The starting design is an antibody Fv whose heavy chain (HC) and light chain (LC) sit against the loops and neighbouring strands of a DUF2190 domain-containing protein from bacterium BRH_c32.

Target sequence: MFTEQPGIVVNHKVTVAMSKGAFVNLAGDGVPMNVKGLGVVIADTSAGDAAPVVINGIAMVTSGGAIAVGDPVISDMMGRAVVQGAVDTKHIMGYALDAAAGSNNMIRIRLV

Starting design: VH: QVQLQQSGTELKKPGASVKISCKATGYNITRHAMEWIKQRPGHGLEWIGEIYLFEGEINYNENFKGKATFTANTSSNTVYMQLSSLTSEDSAVYYCARYAPFILADYWGQGTLVTVSA VL: DIVMTQSQKFMSTSVGDRVSVTCKASQNIYNNIAWYQEKPGQSPKTLIYSEDKRASGVPDRFTGSASGTDFTLTITNVQSEDLAEYFCQQLYNIPRTFGGGTKLEIK

The predicted pose of the binder on its target:
């Protein structure tokens, strides 16, 4: 039940060290708040190396706070999933398939 | 080695405009968001907005829409903020800041004092 | 807009003490907070990201914590160089609002 189901995985060069389960942007670094990222890194990757990034399907993402099933999620400043506020829907990374009671839980996100 | 160097002090009359520069060294301005912050004595810090050139994102605080305009010159690695229709309430120190919390490094410019007086 | 409230505008302490600067968010910001130090005559400096992550070069006597929407910057073993104004900022929503600041005086 708690496994990723990637639709599309790309190799993407990262400019900083990235942990499995972190959101990453098109530039290959952390997703700034209020910016839609590329996808989710699925293996720990050193700066300068190409990371496997899930851009479509279901990804396992580290939570950055409490999340309910069905919540729209965005990246926080550390690449973790947090519930999207009321500001702007264009930066939603996906929808939670699992709940998280707090931060640092691996949960499934249906990427959009 | 990252540095943000802002343009110098500005003395302006009401109704004028001013363009503040923020020149970055040690990194490419297209790679990280650049934020602008206003500081008046007794009023704390106020977020003006941000520009993220890689994604083409520009976001303004609603209170500064029509007041502030961000532009950039990537060949000189410089971001600009223009303030229009200056009033005495625009008298403040203005900061640019590069925001990259994922790598746990952040840099602020030295500040630019703008004084608006008749 | 999300309001960040630092209810204590001024605090006094002594070298070697423990002090806590508090900040309350008007809604859930999911640990998307930063803490800044502004020493007299200097630009602000980032101390803490994401509730509890110290920025590069920040001494470990600076720690951040949270309980719900209540956020705390704790300084242990206060040094004379910690004389500054301390600000919180939420980074969750636009506009990315700041708290009103807390001036720490060292006696």
């Amino acid at each position: 039940m708690f496994t990723e189901q990637p639709g599309i995985v790309v190799n993407h060069k990262v400019t900083v060290a990235m942990s499995k389960g972190a959101f990453v942007n098109l530039a290959g670094d952390g997703v700034p708040m209020n910016v839609k990222g590329l996808g989710v890194v699925i293996a720990d990757t050193s700066a300068g190396d190409a990371a496997p990034v899930v851009i479509n399907g279901i990804a396992m993402v580290t939570s950055g706070g409490a999340i309910a099933v069905g919540d729209p999620v965005i990246s926080d400043m550390m690449g973790r999933a947090v519930v999207q506020g009321a500001v702007d829907t264009k930066h939603i990374m996906g929808y939670a398939l699992d709940a998280a009671a707090g931060s640092n839980n691996m949960i499934r996100i249906r990427l959009v | 080695q990252v540095q943000l160097q802002q343009s110098g002090t500005e003395l302006k009359k009401p109704g004028a405009s001013v363009k503040i520069s923020c020149k970055a060294t040690g990194y490419n301005i297209t790679r990280h968001a650049m934020e602008w912050i206003k500081q008046r004595p007794g009023h704390g810090l106020e977020w003006i907005g941000e520009i993220y050139l890689f994604e083409g994102e520009i976001n303004y605080n609603e209170n500064f829409k029509g007041k502030a305009t961000f532009t950039a010159n990537t060949s000189s690695n410089t971001v600009y903020m223009q303030l229009s229709s200056l009033t005495s309430e625009d008298s403040a120190v203005y900061y640019c800041a590069r925001y990259a919390p994922f790598i746990l490094a952040d840099y602020w410019g030295q500040g630019t004092l703008v004084t608006v007086s008749a | 807009d999300i309001v960040m409230t630092q209810s204590q505008k001024f605090m006094s302490t002594s070298v070697g003490d423990r002090v806590s600067v508090t900040c309350k968010a008007s809604q859930n910001i999911y640990n998307n907070i930063a803490w800044y130090q502004e020493k007299p005559g200097q630009s602000p400096k980032t101390l803490i990201y994401s509730e509890d992550k110290r920025a590069s070069g920040v001494p470990d006597r600076f720690t951040g914590s949270a309980s719900g929407t209540d956020f705390t910057l704790t300084i242990t073993n206060v040094q004379s160089e910690d004389l500054a104004e301390y600000f919180c900022q939420q980074l969750y929503n636009i506009p990315r609002t700041f708290g009103g600041g807390t001036k720490l005086e060292i006696k």

All structures and outcomes here are computed, and none has been checked by experiment. Residues are numbered sequentially along each chain, not by an antibody scheme.

The CDR-H2 loop covers one side of the site. HC Y52 hydrogen-bonds to target N25 and lies against P32 and V35, while HC F54 rests on target L26 and A27. From CDR-H3, HC F102 reaches a nonpolar patch formed by target V16, M18, G30 and M78. Several LC residues, including N32 and L91, gather around target M77, and LC Y92 and R96 hydrogen-bond to the target backbone. This is the initial working design, the reference for each step until a variant outperforms it.

Step 1 introduces HC F102Y/L104G with LC I94F, and computed binding goes down sharply. HC F102 had filled the nonpolar patch, whereas HC L104 had no stable contact and LC I94 only grazed target N34. The variant cannot be placed reliably on the target, so contacts do not reveal which mutation is responsible.

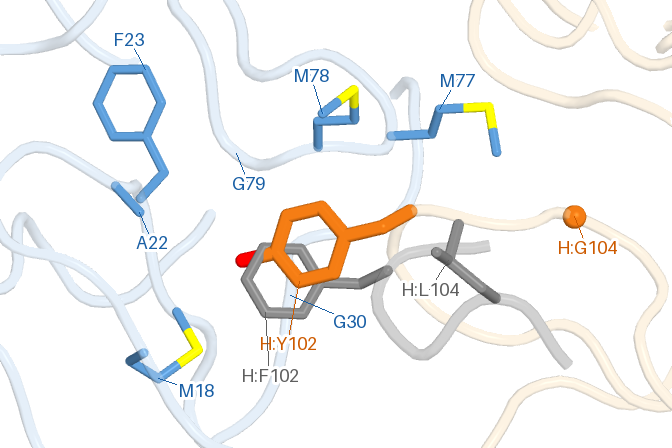
HC F102Y/L104G near target M18, G30, M77 and M78, with old side chains in gray, new ones in orange and target residues in blue. Throughout, dashed lines are the polar contacts of just the one model drawn; the discussion ignores those that don't recur across predictions.

Step 2, HC I103L with LC Y30K/L91V, comes out far behind in the prediction. The ring of LC Y30 in CDR-L1 had covered target V82 and V83, LC L91 had touched target M77, and HC I103 had no steady partner. No dependable pose emerges, but a charged lysine and a shorter valine plausibly cover these nonpolar surfaces less well.

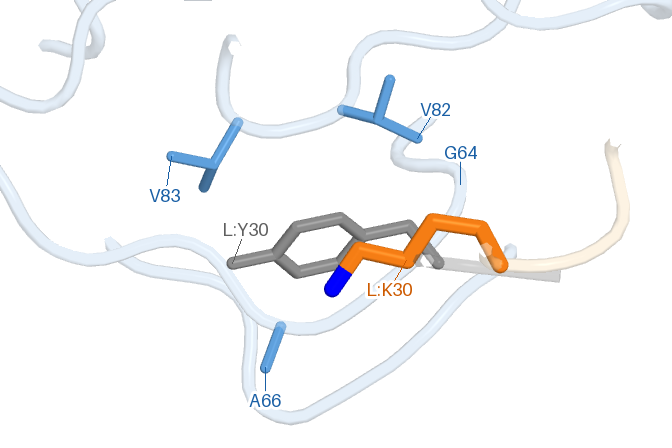
LC Y30K beside target G64, A66, V82 and V83.

Step 3 combines HC F102Y with LC L91P/I94F and is predicted to strengthen binding. HC Y102 keeps target G30 and M78, giving up V16 and M18 for M77. In CDR-L3, LC P91 touches target M33 as well as M77, and the larger LC F94 settles against target N34. LC N32 gains a hydrogen bond to the target M77 backbone, although some contacts lapse, including a salt bridge from HC E57 to target K90.

All three mutations enter the working design. Two also appeared in step 1, so the difference lies in adding LC P91, retaining HC L104, or both.

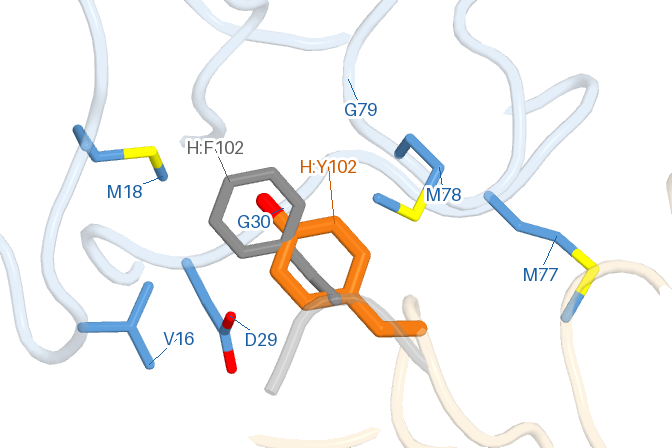
HC F102Y among target V16, M18, G30, M77 and M78.

Step 4 pairs HC Y99F with LC N32F, and predicted affinity is much lower. HC Y99, which lay against target P32, loses only its hydroxyl. LC N32 exchanges the small amide that bonded to the target M77 backbone for a bulky ring unable to do so. That is a likely cost, although the variant has no reliable pose to confirm it.

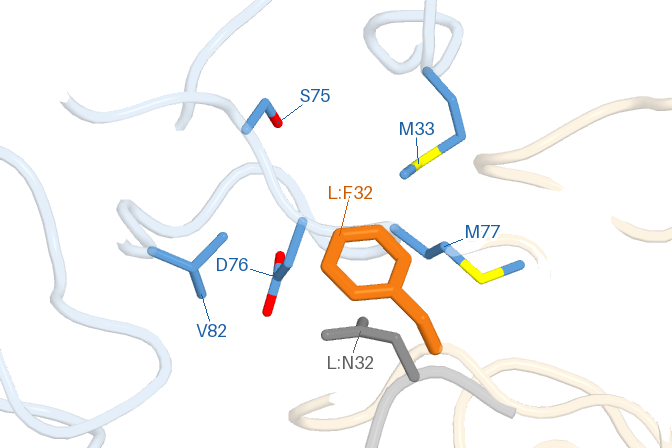
LC N32F near target M33, D76, M77 and V82.

With LC P91L/N93Y in step 5, computed binding falls steeply. LC P91 had spanned target M33 and M77, while LC N93 had touched target G85 and hydrogen-bonded to the A86 backbone. The new arrangement is uncertain. Losing proline's rigidity could reshape CDR-L3, and tyrosine may be too large for the asparagine's place.

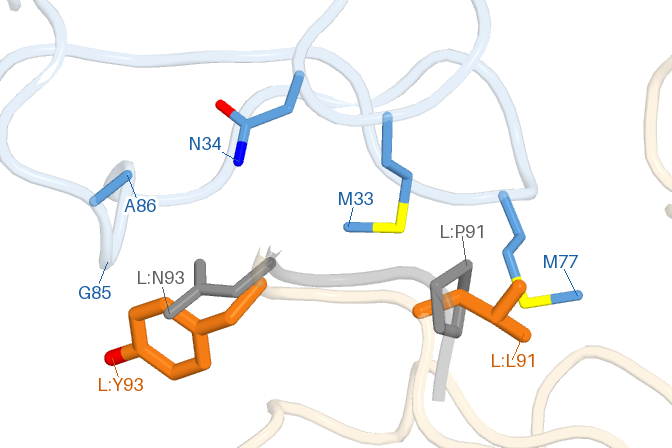
LC P91L/N93Y laid onto the earlier design's pose, with target M33, N34, M77, G85 and A86.

Step 6, HC Y52L with LC N93Y, is expected to reduce affinity greatly. Leucine cannot reproduce the hydrogen bond from HC Y52 to target N25, and it lacks the flat ring that covered target P32 and V35. The model finds no convincing placement. Because LC N93Y is shared with step 5, the loss cannot be assigned to HC Y52L alone.

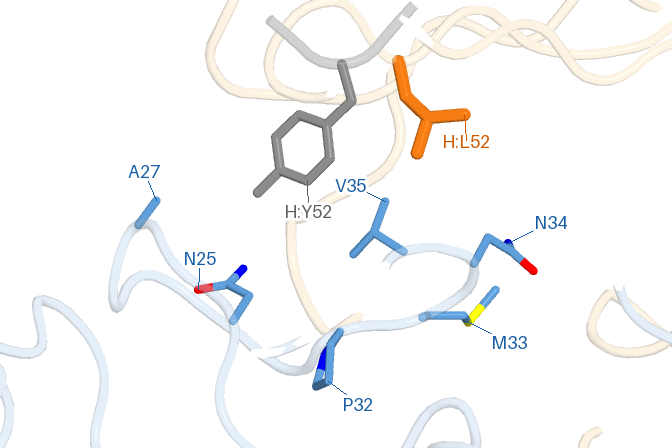
HC Y52L beside target N25, P32 and V35.

Step 7 makes HC F54L/E57D in CDR-H2 and comes out ahead in the prediction. HC L54 touches target L26 and A27 just as phenylalanine did, suggesting that a ring is unnecessary there. HC D57 keeps the hydrogen bond to target H91, also packs against it, and restores the salt bridge to target K90. The shorter acid may hold its charge in a better position. Both mutations are carried forward.

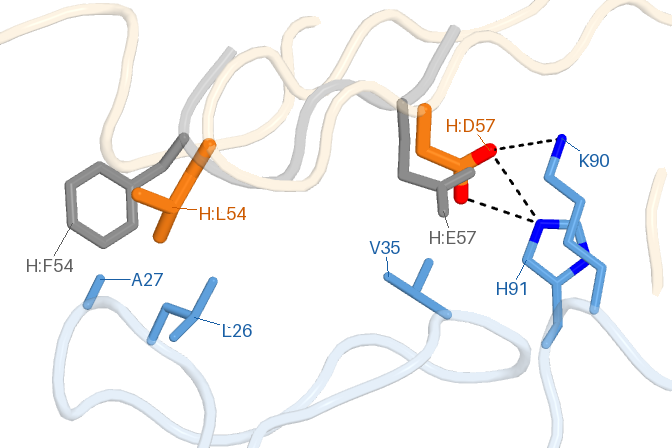
HC F54L/E57D with target L26, A27, K90 and H91.

Step 8 brings HC H32Y/A33I/I58T, and predicted affinity is higher. In CDR-H1, HC A33 had no stable contact, but isoleucine reaches the nonpolar ring of target P32. HC Y32 only brushes target D29, as histidine did, and HC position 58 has no steady partner in either form. The added packing is the likeliest explanation, though it is not isolated, and all three join the working design.

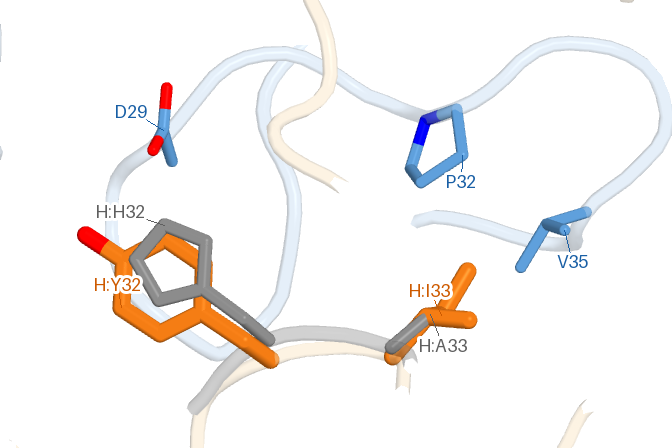
HC H32Y/A33I near target D29, P32 and V35.

In step 9, LC Y49W/F94Y/R96N is predicted to weaken binding substantially. The framework tryptophan at LC position 49 picks up target M78, and LC Y94 still rests on target N34. However, LC N96 loses the hydrogen bond that arginine made to the target M33 backbone, and LC Y92 leaves target I74. Asparagine is probably too short, and new contacts elsewhere do not appear to compensate.

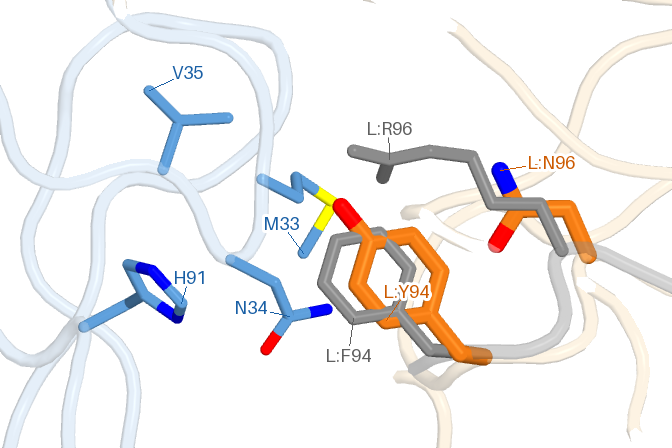
LC F94Y/R96N beside target M33, N34, V35 and H91.

Step 10, HC I33A/L104V with LC F94L, comes out behind. Returning to alanine removes the contact between HC I33 and target P32. HC L104 by now leans on target M77, which valine hardly reaches, while LC L94 maintains contact with target N34. The result is consistent with useful packing by HC I33, although three side chains shrink together.

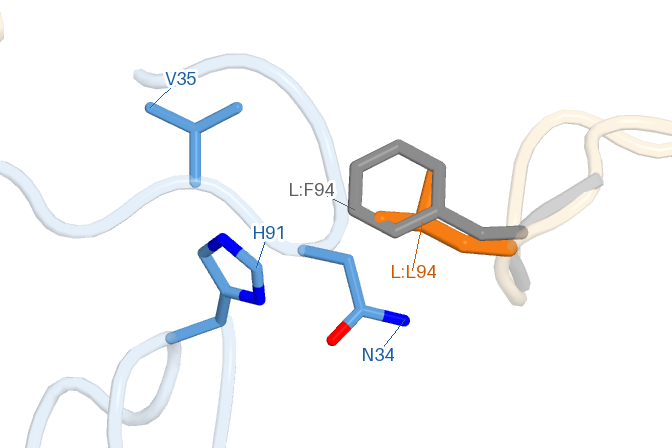
LC F94L near target N34, V35 and H91.

Step 11 joins HC Y102W to LC R96S, and computed binding goes down. Tryptophan spreads farther than tyrosine, adding target V16, M18 and G79. Serine loses arginine's bond to the target M33 backbone, though HC Y99 gains one there. As in step 9, extra contacts accompany a poorer prediction when LC R96 is removed, which suggests that the arginine matters.

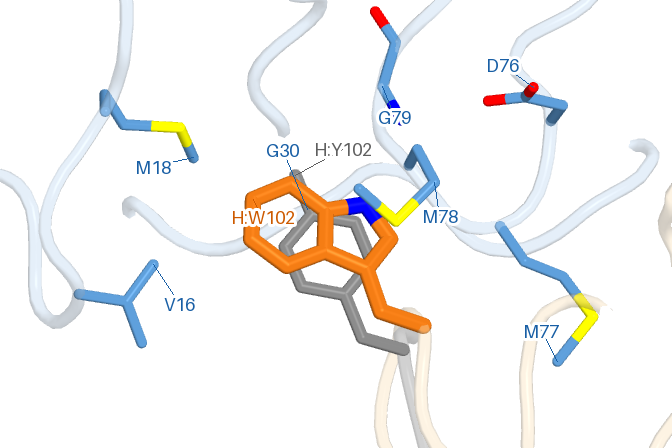
HC Y102W among target V16, M18, G30, M77, M78 and G79.

Step 12, HC N28T/A105L, is expected to enhance affinity. Neither position has a steady target contact before or after, so direct contacts do not explain the gain. HC Y99 acquires a hydrogen bond to the target M33 backbone, perhaps through an adjustment of CDR-H3. The working design takes both mutations.

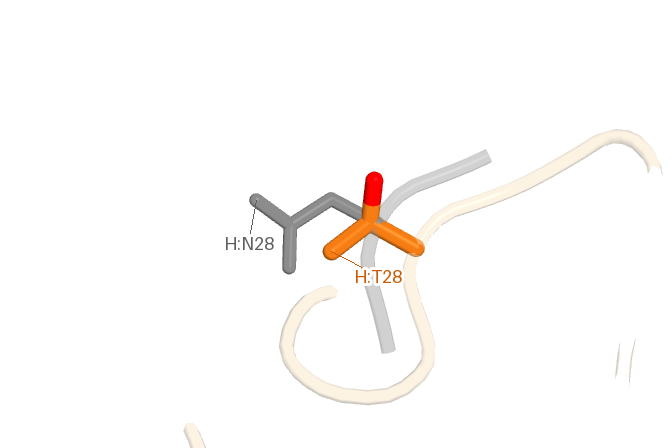
HC N28T, with no target residue close enough to be drawn.

After HC L54V/Y102F in step 13, predicted affinity is lower. HC V54 touches target L26 as leucine did, and HC F102 retains target G30, M77 and M78. These unchanged partners leave the decline unexplained, although valine's shorter reach or the missing hydroxyl could contribute.

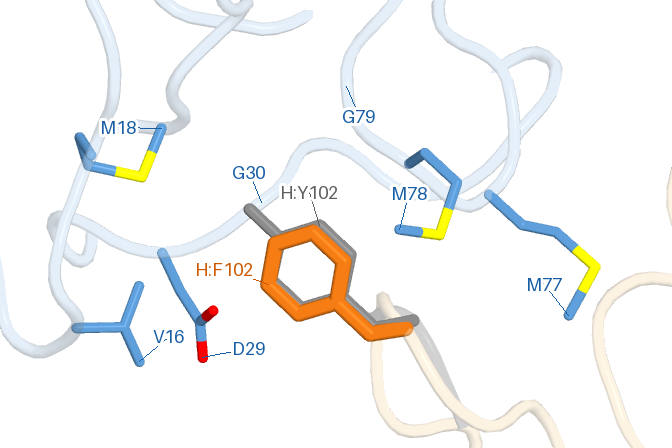
HC Y102F near target D29, G30, M77 and M78.

Step 14 introduces LC N32D/F94R and falls far behind in the prediction. Both mutations put charges where neutral groups met the target, and no trustworthy pose results. Aspartate is about the size of LC N32 but lacks its hydrogen-bond donor, so it may fail to engage the target M77 backbone. Arginine also removes the ring that rested on target N34.

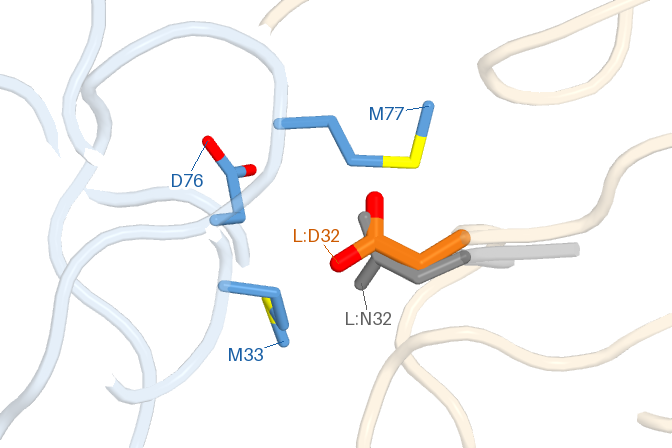
LC N32D beside target M33, D76 and M77.

Step 15, HC G56D/L104G, leaves computed binding about the same. HC position 56 has no stable contact either way. Glycine gives up most of the contact between HC L104 and target M77, and HC Y99 loses its backbone bond, while LC Y30 gains target V83 and LC F94 gains target H91. These changes may offset one another, and the leucine appears dispensable in this setting. The working design is unchanged.

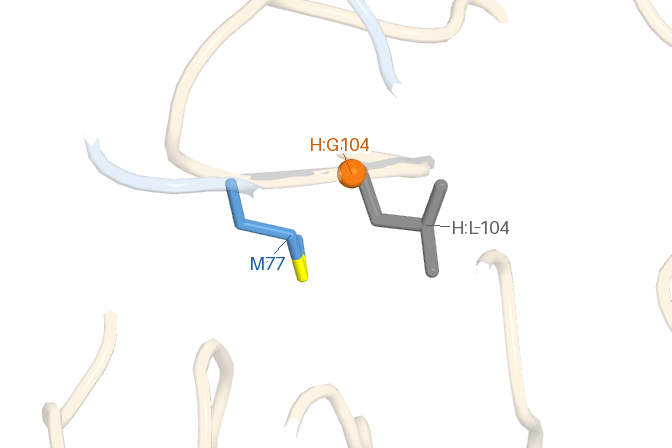
HC L104G next to target M77.

Step 16 combines HC Y102F with LC N32L/P91L and is predicted to weaken binding severely. All three original residues touched target M77, and both LC residues also touched target M33. The variant's placement is unresolved, but a leucine side chain cannot supply the hydrogen bond of LC N32, and changing several neighbours together may disrupt the fit around these methionines.

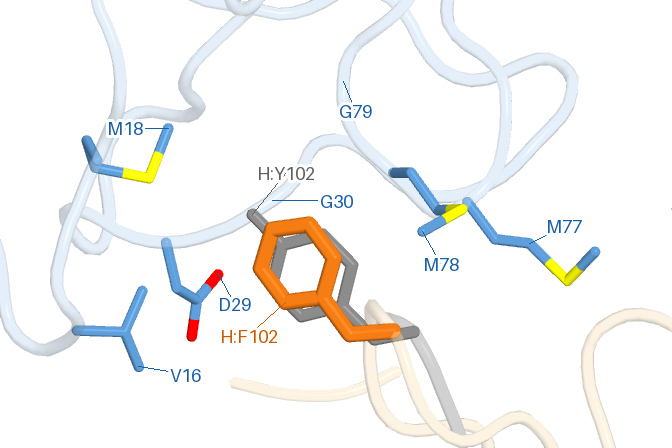
HC Y102F with target V16, M18, G30, M77 and M78.

The best design overall is the one reached in step 12, with predicted affinity far higher than at the start. It carries HC N28T/H32Y/A33I/F54L/E57D/I58T/F102Y/A105L and LC L91P/I94F.

Final design: VH: QVQLQQSGTELKKPGASVKISCKATGYTITRYIMEWIKQRPGHGLEWIGEIYLLEGDTNYNENFKGKATFTANTSSNTVYMQLSSLTSEDSAVYYCARYAPYILLDYWGQGTLVTVSA VL: DIVMTQSQKFMSTSVGDRVSVTCKASQNIYNNIAWYQEKPGQSPKTLIYSEDKRASGVPDRFTGSASGTDFTLTITNVQSEDLAEYFCQQPYNFPRTFGGGTKLEIK

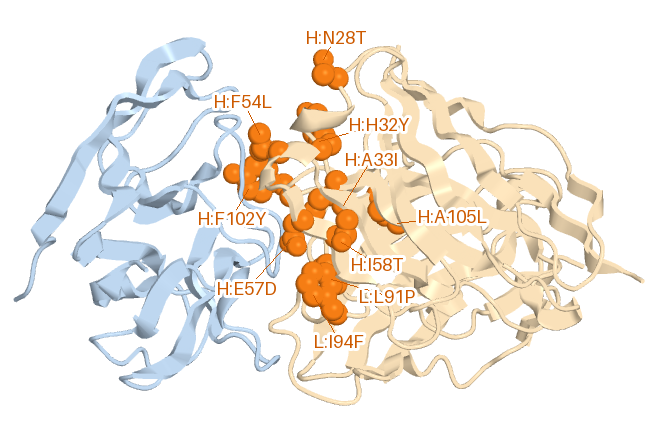
The whole final complex, with the target in pale blue, the binder in pale orange and side chains that differ from the start as orange spheres.

Against this target, the predictions favor close packing around target P32, M33, M77 and M78, secured by hydrogen bonds to nearby backbone. On the LC, this means a small neutral amide at position 32, proline at 91 and a long hydrogen-bond donor, arginine, at 96. Aromatic LC Y30 and Y92, with the compact N93, cover the target stretch from V82 to G85, and LC F94 rests on target N34.

On the HC, the favored residues are I33, Y52 and Y99 around target P32, tyrosine at 102 against target M77 and M78, leucine at 54 on target L26, and a short acid at 57 beside target H91.

The predictions disfavor variants that make LC position 32 hydrophobic or acidic, return LC P91 to leucine, put tyrosine at LC position 93 or shorten LC R96, and a larger contact area alone is no assurance of improvement. Since every step changes several residues, these preferences are best supported in the combinations described.